# Mutating a minibinder against ribonuclease VapC

The target is ribonuclease VapC from a Deltaproteobacteria bacterium.

Target sequence: MEGRYFIDTNVLVYANDRSSPDKLKTARALLAHALSSRRGCLSTQVLQEFFVVVTRKAGVSPGNARAQILHLTCLDVVEIDADLVLGAIDLHLLDRISFWDALIVKSARAGGCGTLFSEDLKHGRRHDGVRVHDPFKHPPAFLGAGKH

Starting binder sequence: DDEDEEDEEEDLYERVVAFARELVREGEASEESRREALEILDGIIKLFERFFDNDGDDDDDGDEDDDEFYRRLMRELRRLRRELARR

Predicted starting complex, target first:
């Protein structure tokens, strides 16, 4: 659909994960679209998690990971402040999702995103007005293989 | 009779190139739009270069020239960048 979308940590991780080639391809296409369309959004939490995971599990050097992050900051990046943390606690209690997932949802909301691309939350659910979409099981239309 | 599995790489190529072509078209509107589109396209190119550098670190004994797909993609993205930079 039209509108801004938020990209969860696992998308960035899969873009560097050669052991999951189908997800790697989807993640790389999604990031290219996020940049080219100017619709993509991240948070400082996502960037921090990305750095730790890919340098530990995907064989990405810290220097290369830093360079990827540098170019990803061309997207809108939500900074996590105390108000966002408090809102995430409230959402965690209300919706009974983990605190970390609630913080991702609150960050997506703060970034003006109607959609959260995430593998971890249940596809199709809404949290705080943000709709969860699993891009690996349900590739969005702009990534679909339809007729060209 | 539908071999969509093997076509997924070509669909991914076509999608990324289509995103870049749209960027080039948007950059035709003005000098300001052209500069913005060039910055974005550079970002995409440089991000994908980092992806591919990890795939083939040549200080290790990995095979650094296996992926014809990424070579085709990077060639086309760079061609589109040159087209946009011309005017």
């Amino acid at each position: 659909m039209e509108g801004r979308y938020f990209i969860d940590t696992n998308v960035l991780v899969y873009a560097n994960d050669r052991s999951s080639p189908d997800k790697l391809k989807t993640a790389r296409a999604l990031l290219a679209h996020a940049l080219s369309s100017r619709r993509g959004c991240l948070s400082t939490q996502v960037l921090q998690e990305f750095f730790v995971v890919v340098t530990r599990k995907a064989g990405v050097s810290p220097g290369n990971a830093r360079a990827q992050i540098l170019h990803l900051t061309c997207l809108d990046v939500v900074e996590i402040d105390a108000d966002l943390v408090l809102g995430a606690i409230d959402l965690h209690l209300l919706d009974r999702i983990s605190f970390w997932d609630a913080l991702i949802v609150k960050s997506a909301r703060a970034g003006g995103c109607g959609t959260l691309f995430s593998e971890d939350l249940k596809h199709g659910r809404r949290h705080d007005g943000v709709r969860v979409h699993d891009p690996f099981k349900h590739p969005p239309a702009f990534l679909g293989a339809g007729k060209h | 009779d539908d071999e969509d599995e093997e076509d997924e790489e070509e669909d991914l190529y076509e999608r990324v190139v289509a995103f870049a072509r749209e960027l080039v078209r948007e950059g035709e509107a003005s000098e300001e739009s052209r500069r913005e589109a060039l910055e974005i396209l550079d970002g995409i190119i440089k991000l994908f270069e980092r992806f591919f550098d990890n795939d083939g670190d040549d200080d290790d004994d990995g095979d650094e020239d296996d992926d014809e797909f990424y070579r085709r993609l990077m060639r086309e993205l760079r061609r589109l960048r040159r087209e946009l930079a011309r005017r």

Every structure and binding effect here is a computational prediction, and none comes from an experiment.

## K46L

Q: Should K46L go into the affinity-maturation round?

A: No, it is predicted to undermine binding badly. In the starting design, our baseline, K46 sits on the binder's second helix and rests against the target's H71. With leucine there, the complex cannot be modelled reliably. A branched, greasy side chain may fit poorly beside this histidine, where a flexible lysine can bend toward water.

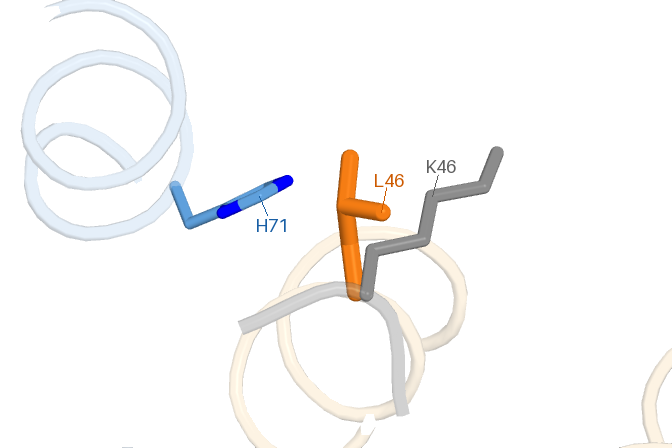
K46L beside the target's H71, with the old side chain in gray, the new one in orange and target residues in blue. In every panel, a dashed line is a polar contact in that particular model; the text counts only contacts that most of the models share.

## L47Y

Q: Is L47Y positive, negative or null for affinity?

A: Strongly negative, by prediction. The binder's L47, also on helix 2, nestles against the target's Q68 and L72, and the mutant has no dependable binding position. Tyrosine's ring and hydroxyl are probably too large and polar for a spot that suits leucine.

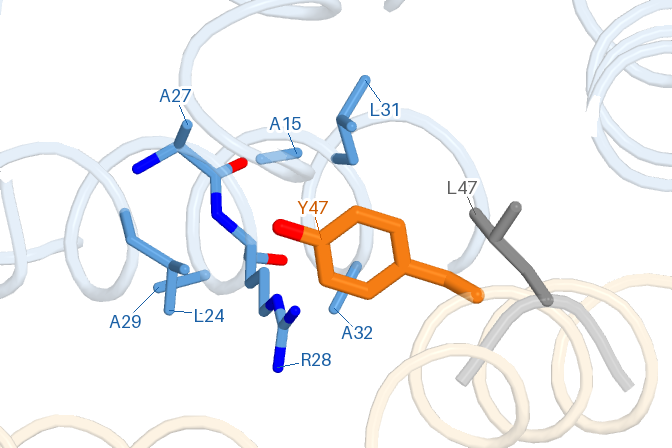
L47Y overlaid on the earlier design's pose, with target residues including A15, R28, L31 and A32.

## F51M

Q: If the binder carried F51M, would it hold the target more tightly?

A: No, binding is expected to weaken. F51 on helix 2 lies among the target's A15, N16, R28 and Q68. Methionine keeps A15 and R28 and adds a backbone hydrogen bond with R28, but loses N16 and Q68. Small gains elsewhere, from the binder's R15 to target G144 and from its D55 to target R18, do not compensate. A broad aromatic ring seems to fill this site better than a thin chain.

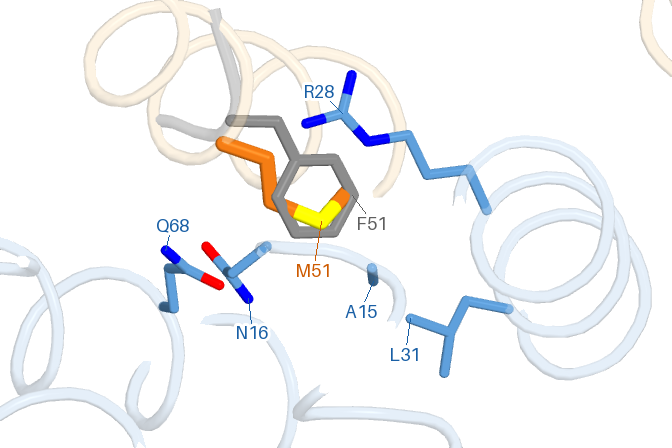
F51M among the target's A15, N16, R28, L31 and Q68.

## R50V

Q: How does R50V alter the way the binder recognises the target?

A: Predicted recognition worsens sharply. R50 on helix 2 lies along the target's N64, A67 and Q68, and makes a backbone hydrogen bond with N64. No trustworthy arrangement emerges with valine. It branches right next to the backbone, which may strain the helix or crowd the target.

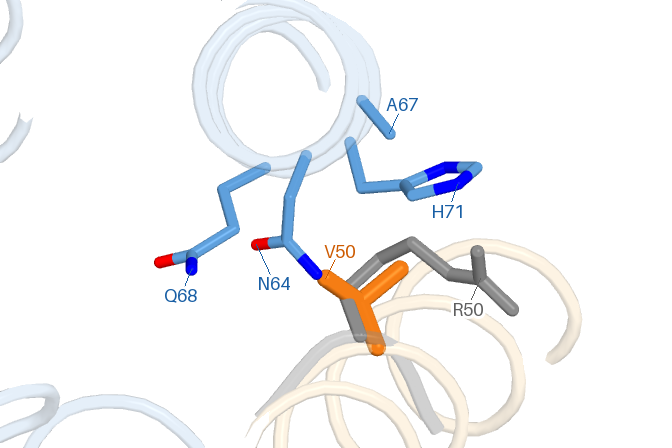
R50V near the target's N64, A67, Q68 and H71.

## E36R

Q: Is E36R worth taking into affinity maturation?

A: No, the computed binding is far poorer. The binder's E36, on helix 2, forms a salt bridge with R38 in a target loop. Arginine would turn that attraction into repulsion, a likely reason why the mutant finds no convincing fit.

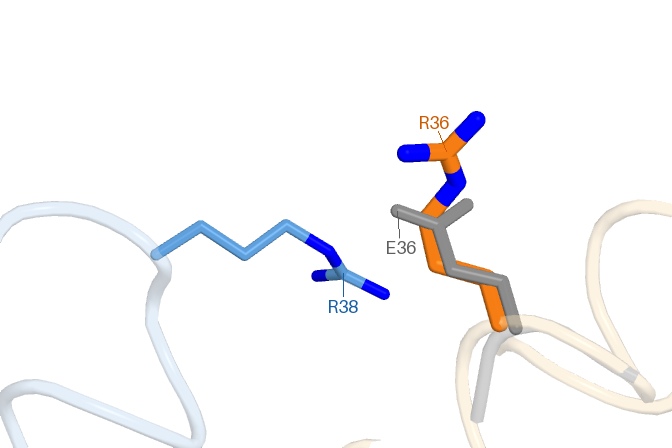
E36R superimposed on the earlier design's pose, next to the target's R38.

## I44M

Q: Does I44M rate as positive, negative or null for affinity?

A: Very negative, according to the prediction. I44 on helix 2 sits against the target's L35 and S36, and methionine leaves the docking uncertain. Both side chains are hydrophobic, so shape may be what matters: isoleucine is compact, while methionine is longer and floppier.

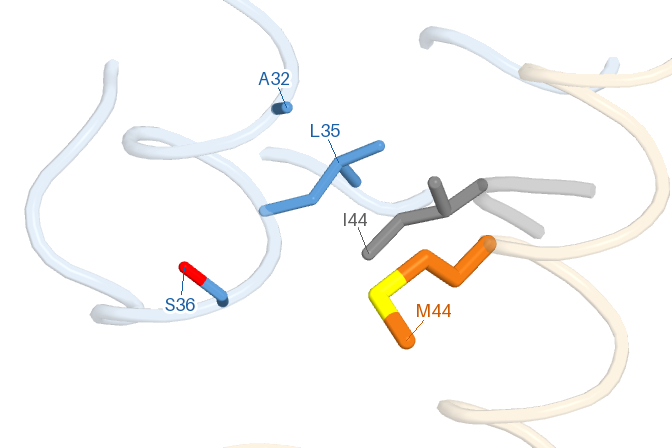
I44M facing the target's A32, L35 and S36.

## E14I

Q: Would E14I strengthen binding?

A: No, binding is predicted to become much weaker. E14, on the binder's first helix, has no consistent contact with the target, yet the mutant cannot be placed with confidence. The contacts do not explain this, though losing a soluble, helix-friendly residue could affect the binder's own fold.

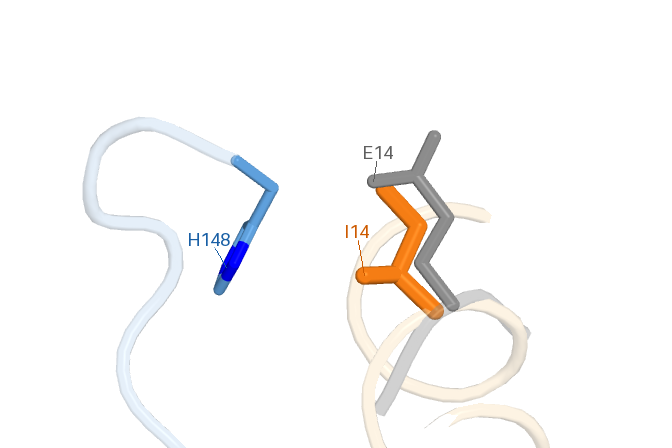
E14I laid over the earlier design's pose, with the target's H148.

## D55T

Q: What does D55T do to recognition of the target?

A: Modelled recognition deteriorates severely. The binder's D55, on helix 2, forms salt bridges with the target's R18 and R28. Threonine has no charge to offer these arginines, which probably explains why no well-defined complex appears.

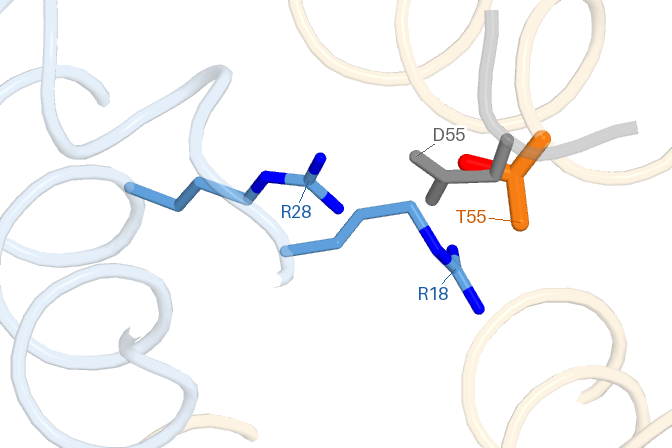
D55T overlaid on the earlier design's pose, with the target's R18 and R28.

## K46Y

Q: Does K46Y belong in the affinity-maturation round?

A: No, it is expected to do serious harm to binding. As with leucine, replacing the lysine that lies against the target's H71 makes the modelled complex unreliable. An aromatic ring can stack with histidine in principle, but this position appears to dislike bulky hydrophobic groups.

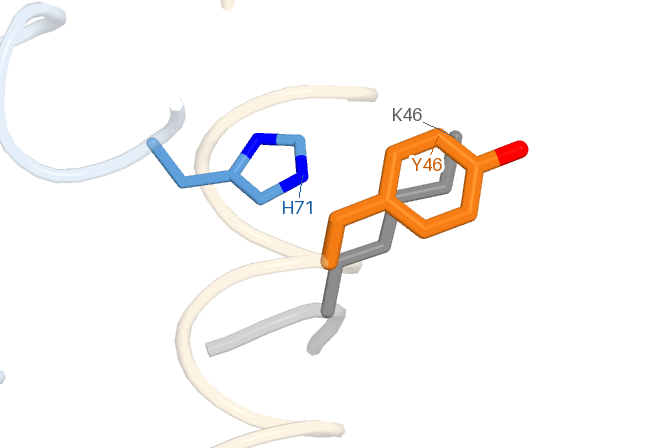
K46Y next to the target's H71.

## E9R

Q: Positive, negative or null: how does E9R affect affinity?

A: The predicted effect is large and negative. The binder's E9, on helix 1, leans on the target's K25 and forms a salt bridge with it. With arginine, the binder's placement becomes doubtful. As with E36R, facing one positive charge with another is the likely problem.

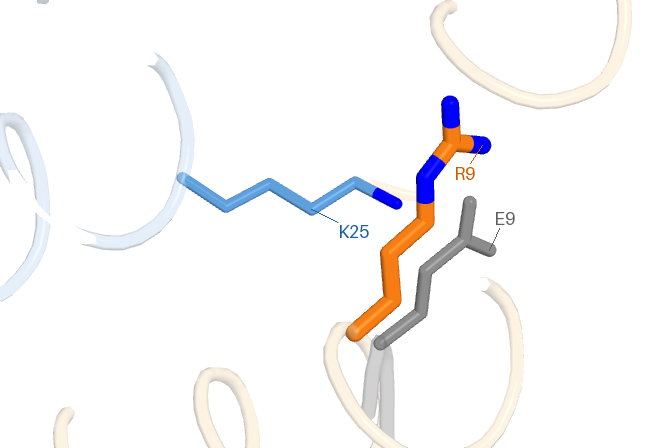
E9R superimposed on the earlier design's pose, beside the target's K25.

## R50A

Q: With R50A, would the binder grip the target more strongly?

A: Yes, binding is predicted to strengthen, and this mutant becomes the baseline. Alanine keeps the backbone hydrogen bond with the target's N64 but gives up arginine's side-chain contacts with N64, A67 and Q68. The binder's F51 also loses touch with target N16.

Since contacts are only lost, they do not account for the gain. Alanine is small and favors helices, so it may let helix 2 settle comfortably where the branched valine does not.

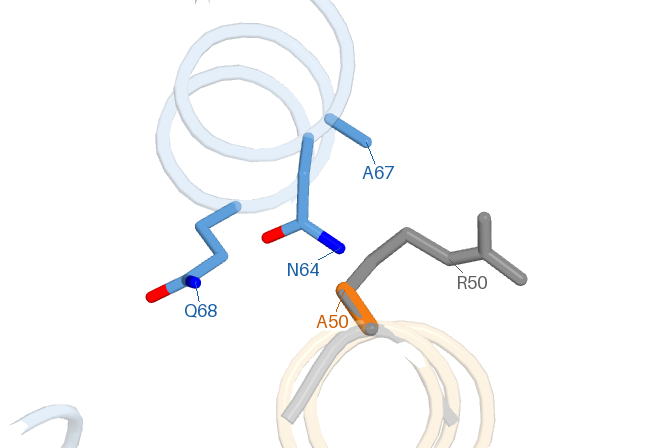
R50A near the target's N64, A67 and Q68.

## D55Y

Q: How does D55Y change recognition of the target?

A: Computed recognition worsens relative to the R50A baseline. There, D55 has salt bridges with the target's R18 and R28, plus a backbone hydrogen bond with R18. Tyrosine makes no lasting target contact, and the binder's E9 no longer rests on target K25. Together with D55T, this suggests that the negative charge is what counts.

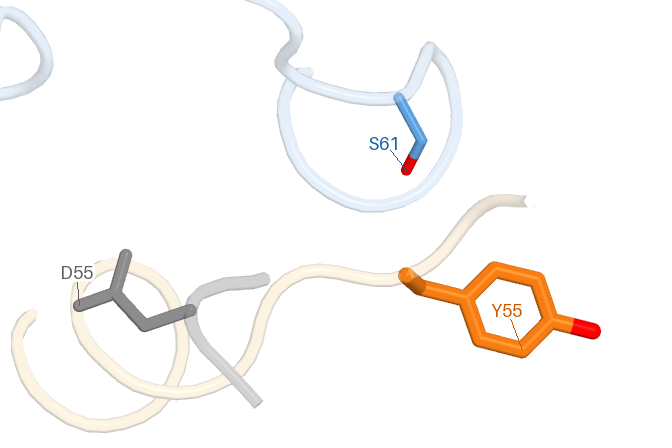
D55Y with the old binder laid onto the new pose, near the target's S61.

## A18R

Q: Should affinity maturation include A18R?

A: No, it is predicted to reduce binding. The binder's A18, on helix 1, makes no regular contact with the target, and arginine only grazes the target's F142 and L143. Meanwhile, the binder's E9 loses its contact with target K25, salt bridge included. A charged group brushing hydrophobic residues probably offers little in return.

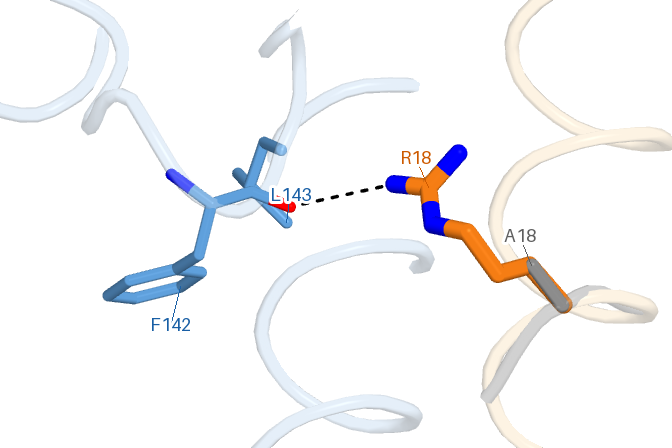
A18R near the target's F142 and L143.

## G43A

Q: Would you rate G43A positive, negative or null for affinity?

A: Positive, the prediction says, and it joins R50A in the baseline. G43 on helix 2 only skims the target's H71, whereas alanine sits against the target's C74. The added methyl group plausibly fills a small gap, and replacing glycine should also steady the helix.

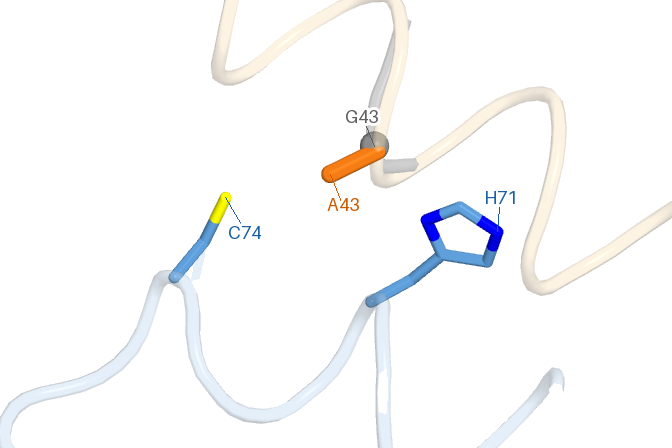
G43A with the target's H71 and C74.

## K46G

Q: Would binding get stronger with K46G?

A: No, predicted binding stays about level with the G43A/R50A baseline, which is kept. Glycine has only a faint contact with the target's H71. Elsewhere, the binder's N54 gains a backbone hydrogen bond with target R18, and its R15 loses target G144.

The lysine's contact therefore looks dispensable. Leucine and tyrosine, though tested on the starting design, probably suffer from what they add rather than what they remove.

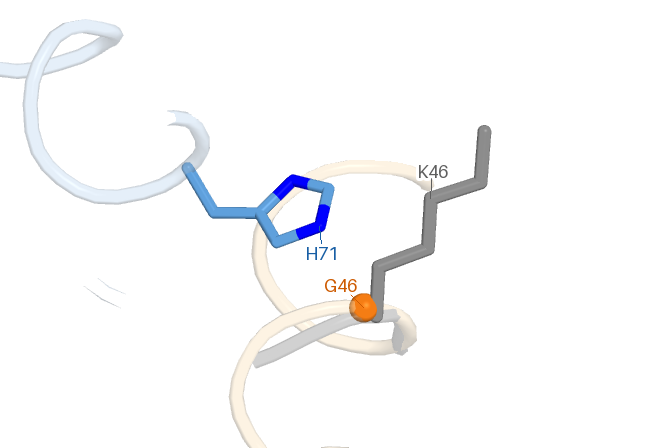
K46G beside the target's H71.

## R15K

Q: How does R15K affect the way the binder recognises the target?

A: Modelled recognition is essentially unchanged, so the baseline keeps its arginine. The binder's R15, on helix 1, lies against the target's L143 and G144. Lysine loses G144 but stays on L143 and hydrogen-bonds to its backbone. Either long, positive side chain seems to serve.

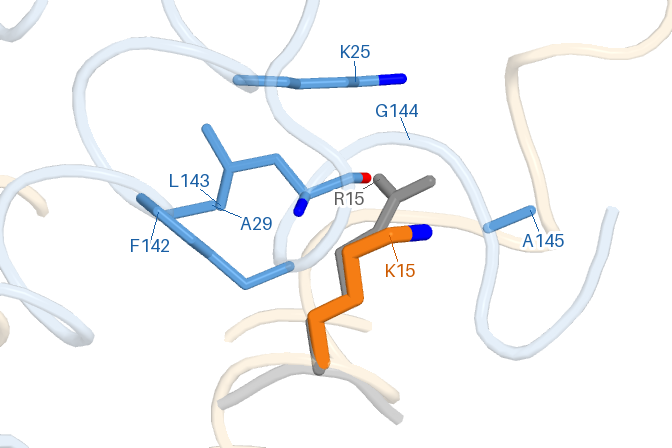
R15K with nearby target residues, including F142, L143, G144 and A145.

## D4E

Q: Is D4E one for the affinity-maturation round?

A: It is optional, since predicted binding hardly moves, and it is not carried forward. Neither acid at this position early in helix 1 engages the target consistently. The binder's R15 loses target G144 and its N54 loses a hydrogen bond with target N16, at no evident cost.

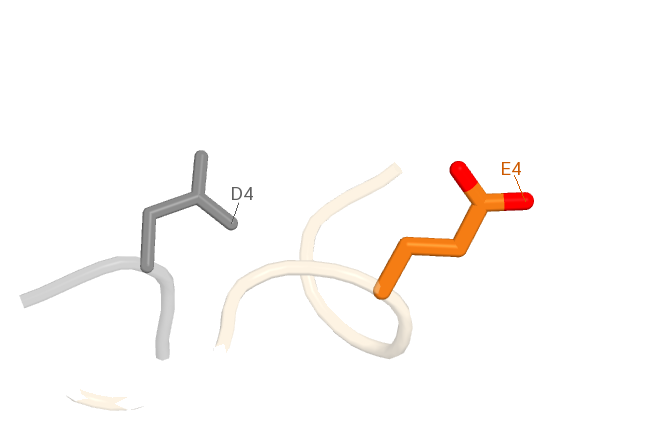
D4E with the old binder laid onto the new pose and no target residue close enough to draw.

## E8V

Q: For affinity, is E8V positive, negative or null?

A: Null, by prediction, and the baseline stands. The binder's E8, on helix 1, touches the target's K25 and lies near the like-charged D22. Valine keeps the K25 contact and removes the charge. Any relief from repulsion may be offset by losing attraction to the lysine.

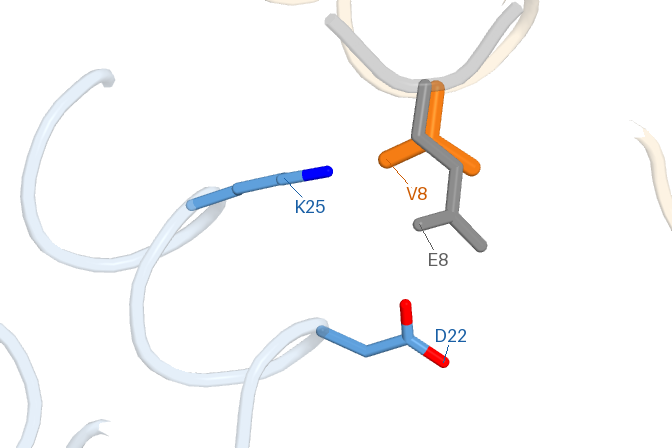
E8V near the target's D22 and K25.

## The final design

The best design is G43A/R50A. It is predicted to bind far better than the starting binder, with a confidently modelled interface.

Final binder sequence: DDEDEEDEEEDLYERVVAFARELVREGEASEESRREALEILDAIIKLFEAFFDNDGDDDDDGDEDDDEFYRRLMRELRRLRRELARR

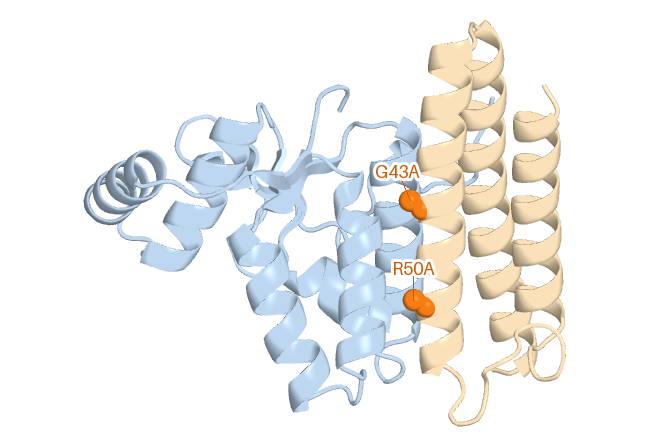
The whole final complex, with the target in pale blue, the binder in pale orange and the side chains changed by G43A/R50A as orange spheres.

## What VapC wants from a binder

The predictions favor a closely fitted hydrophobic face on binder helix 2: isoleucine at 44 against the target's L35 and S36, leucine at 47 against Q68 and L72, and phenylalanine at 51 against A15, R28 and Q68. Even methionine is a poorer choice at 44 or 51, as is tyrosine at 47. The binder's L12, V16, F19, I40 and F48 extend this surface and N54 adds hydrogen bonds, though none of these is tested by mutation.

Alanine is favored at binder position 43, by the target's C74, and at 50, by its N64. Position 46 accepts lysine or glycine, position 15 accepts arginine or lysine, and the changes at 4 and 8 make little difference.

The models also favor acids facing the target's positive charges, notably binder D55 against R18 and R28. The binder's E26 pairs with target R38. Its E9 and E36 tolerate charge reversal poorly in the starting design, although neither is among the final design's steady contacts.

The predictions argue against arginine at binder positions 9, 18 and 36, bulky hydrophobic residues at 46, valine at 50 and the loss of charge at 55. They also disfavor isoleucine at 14, a reminder that a residue can matter without a steady contact to the target.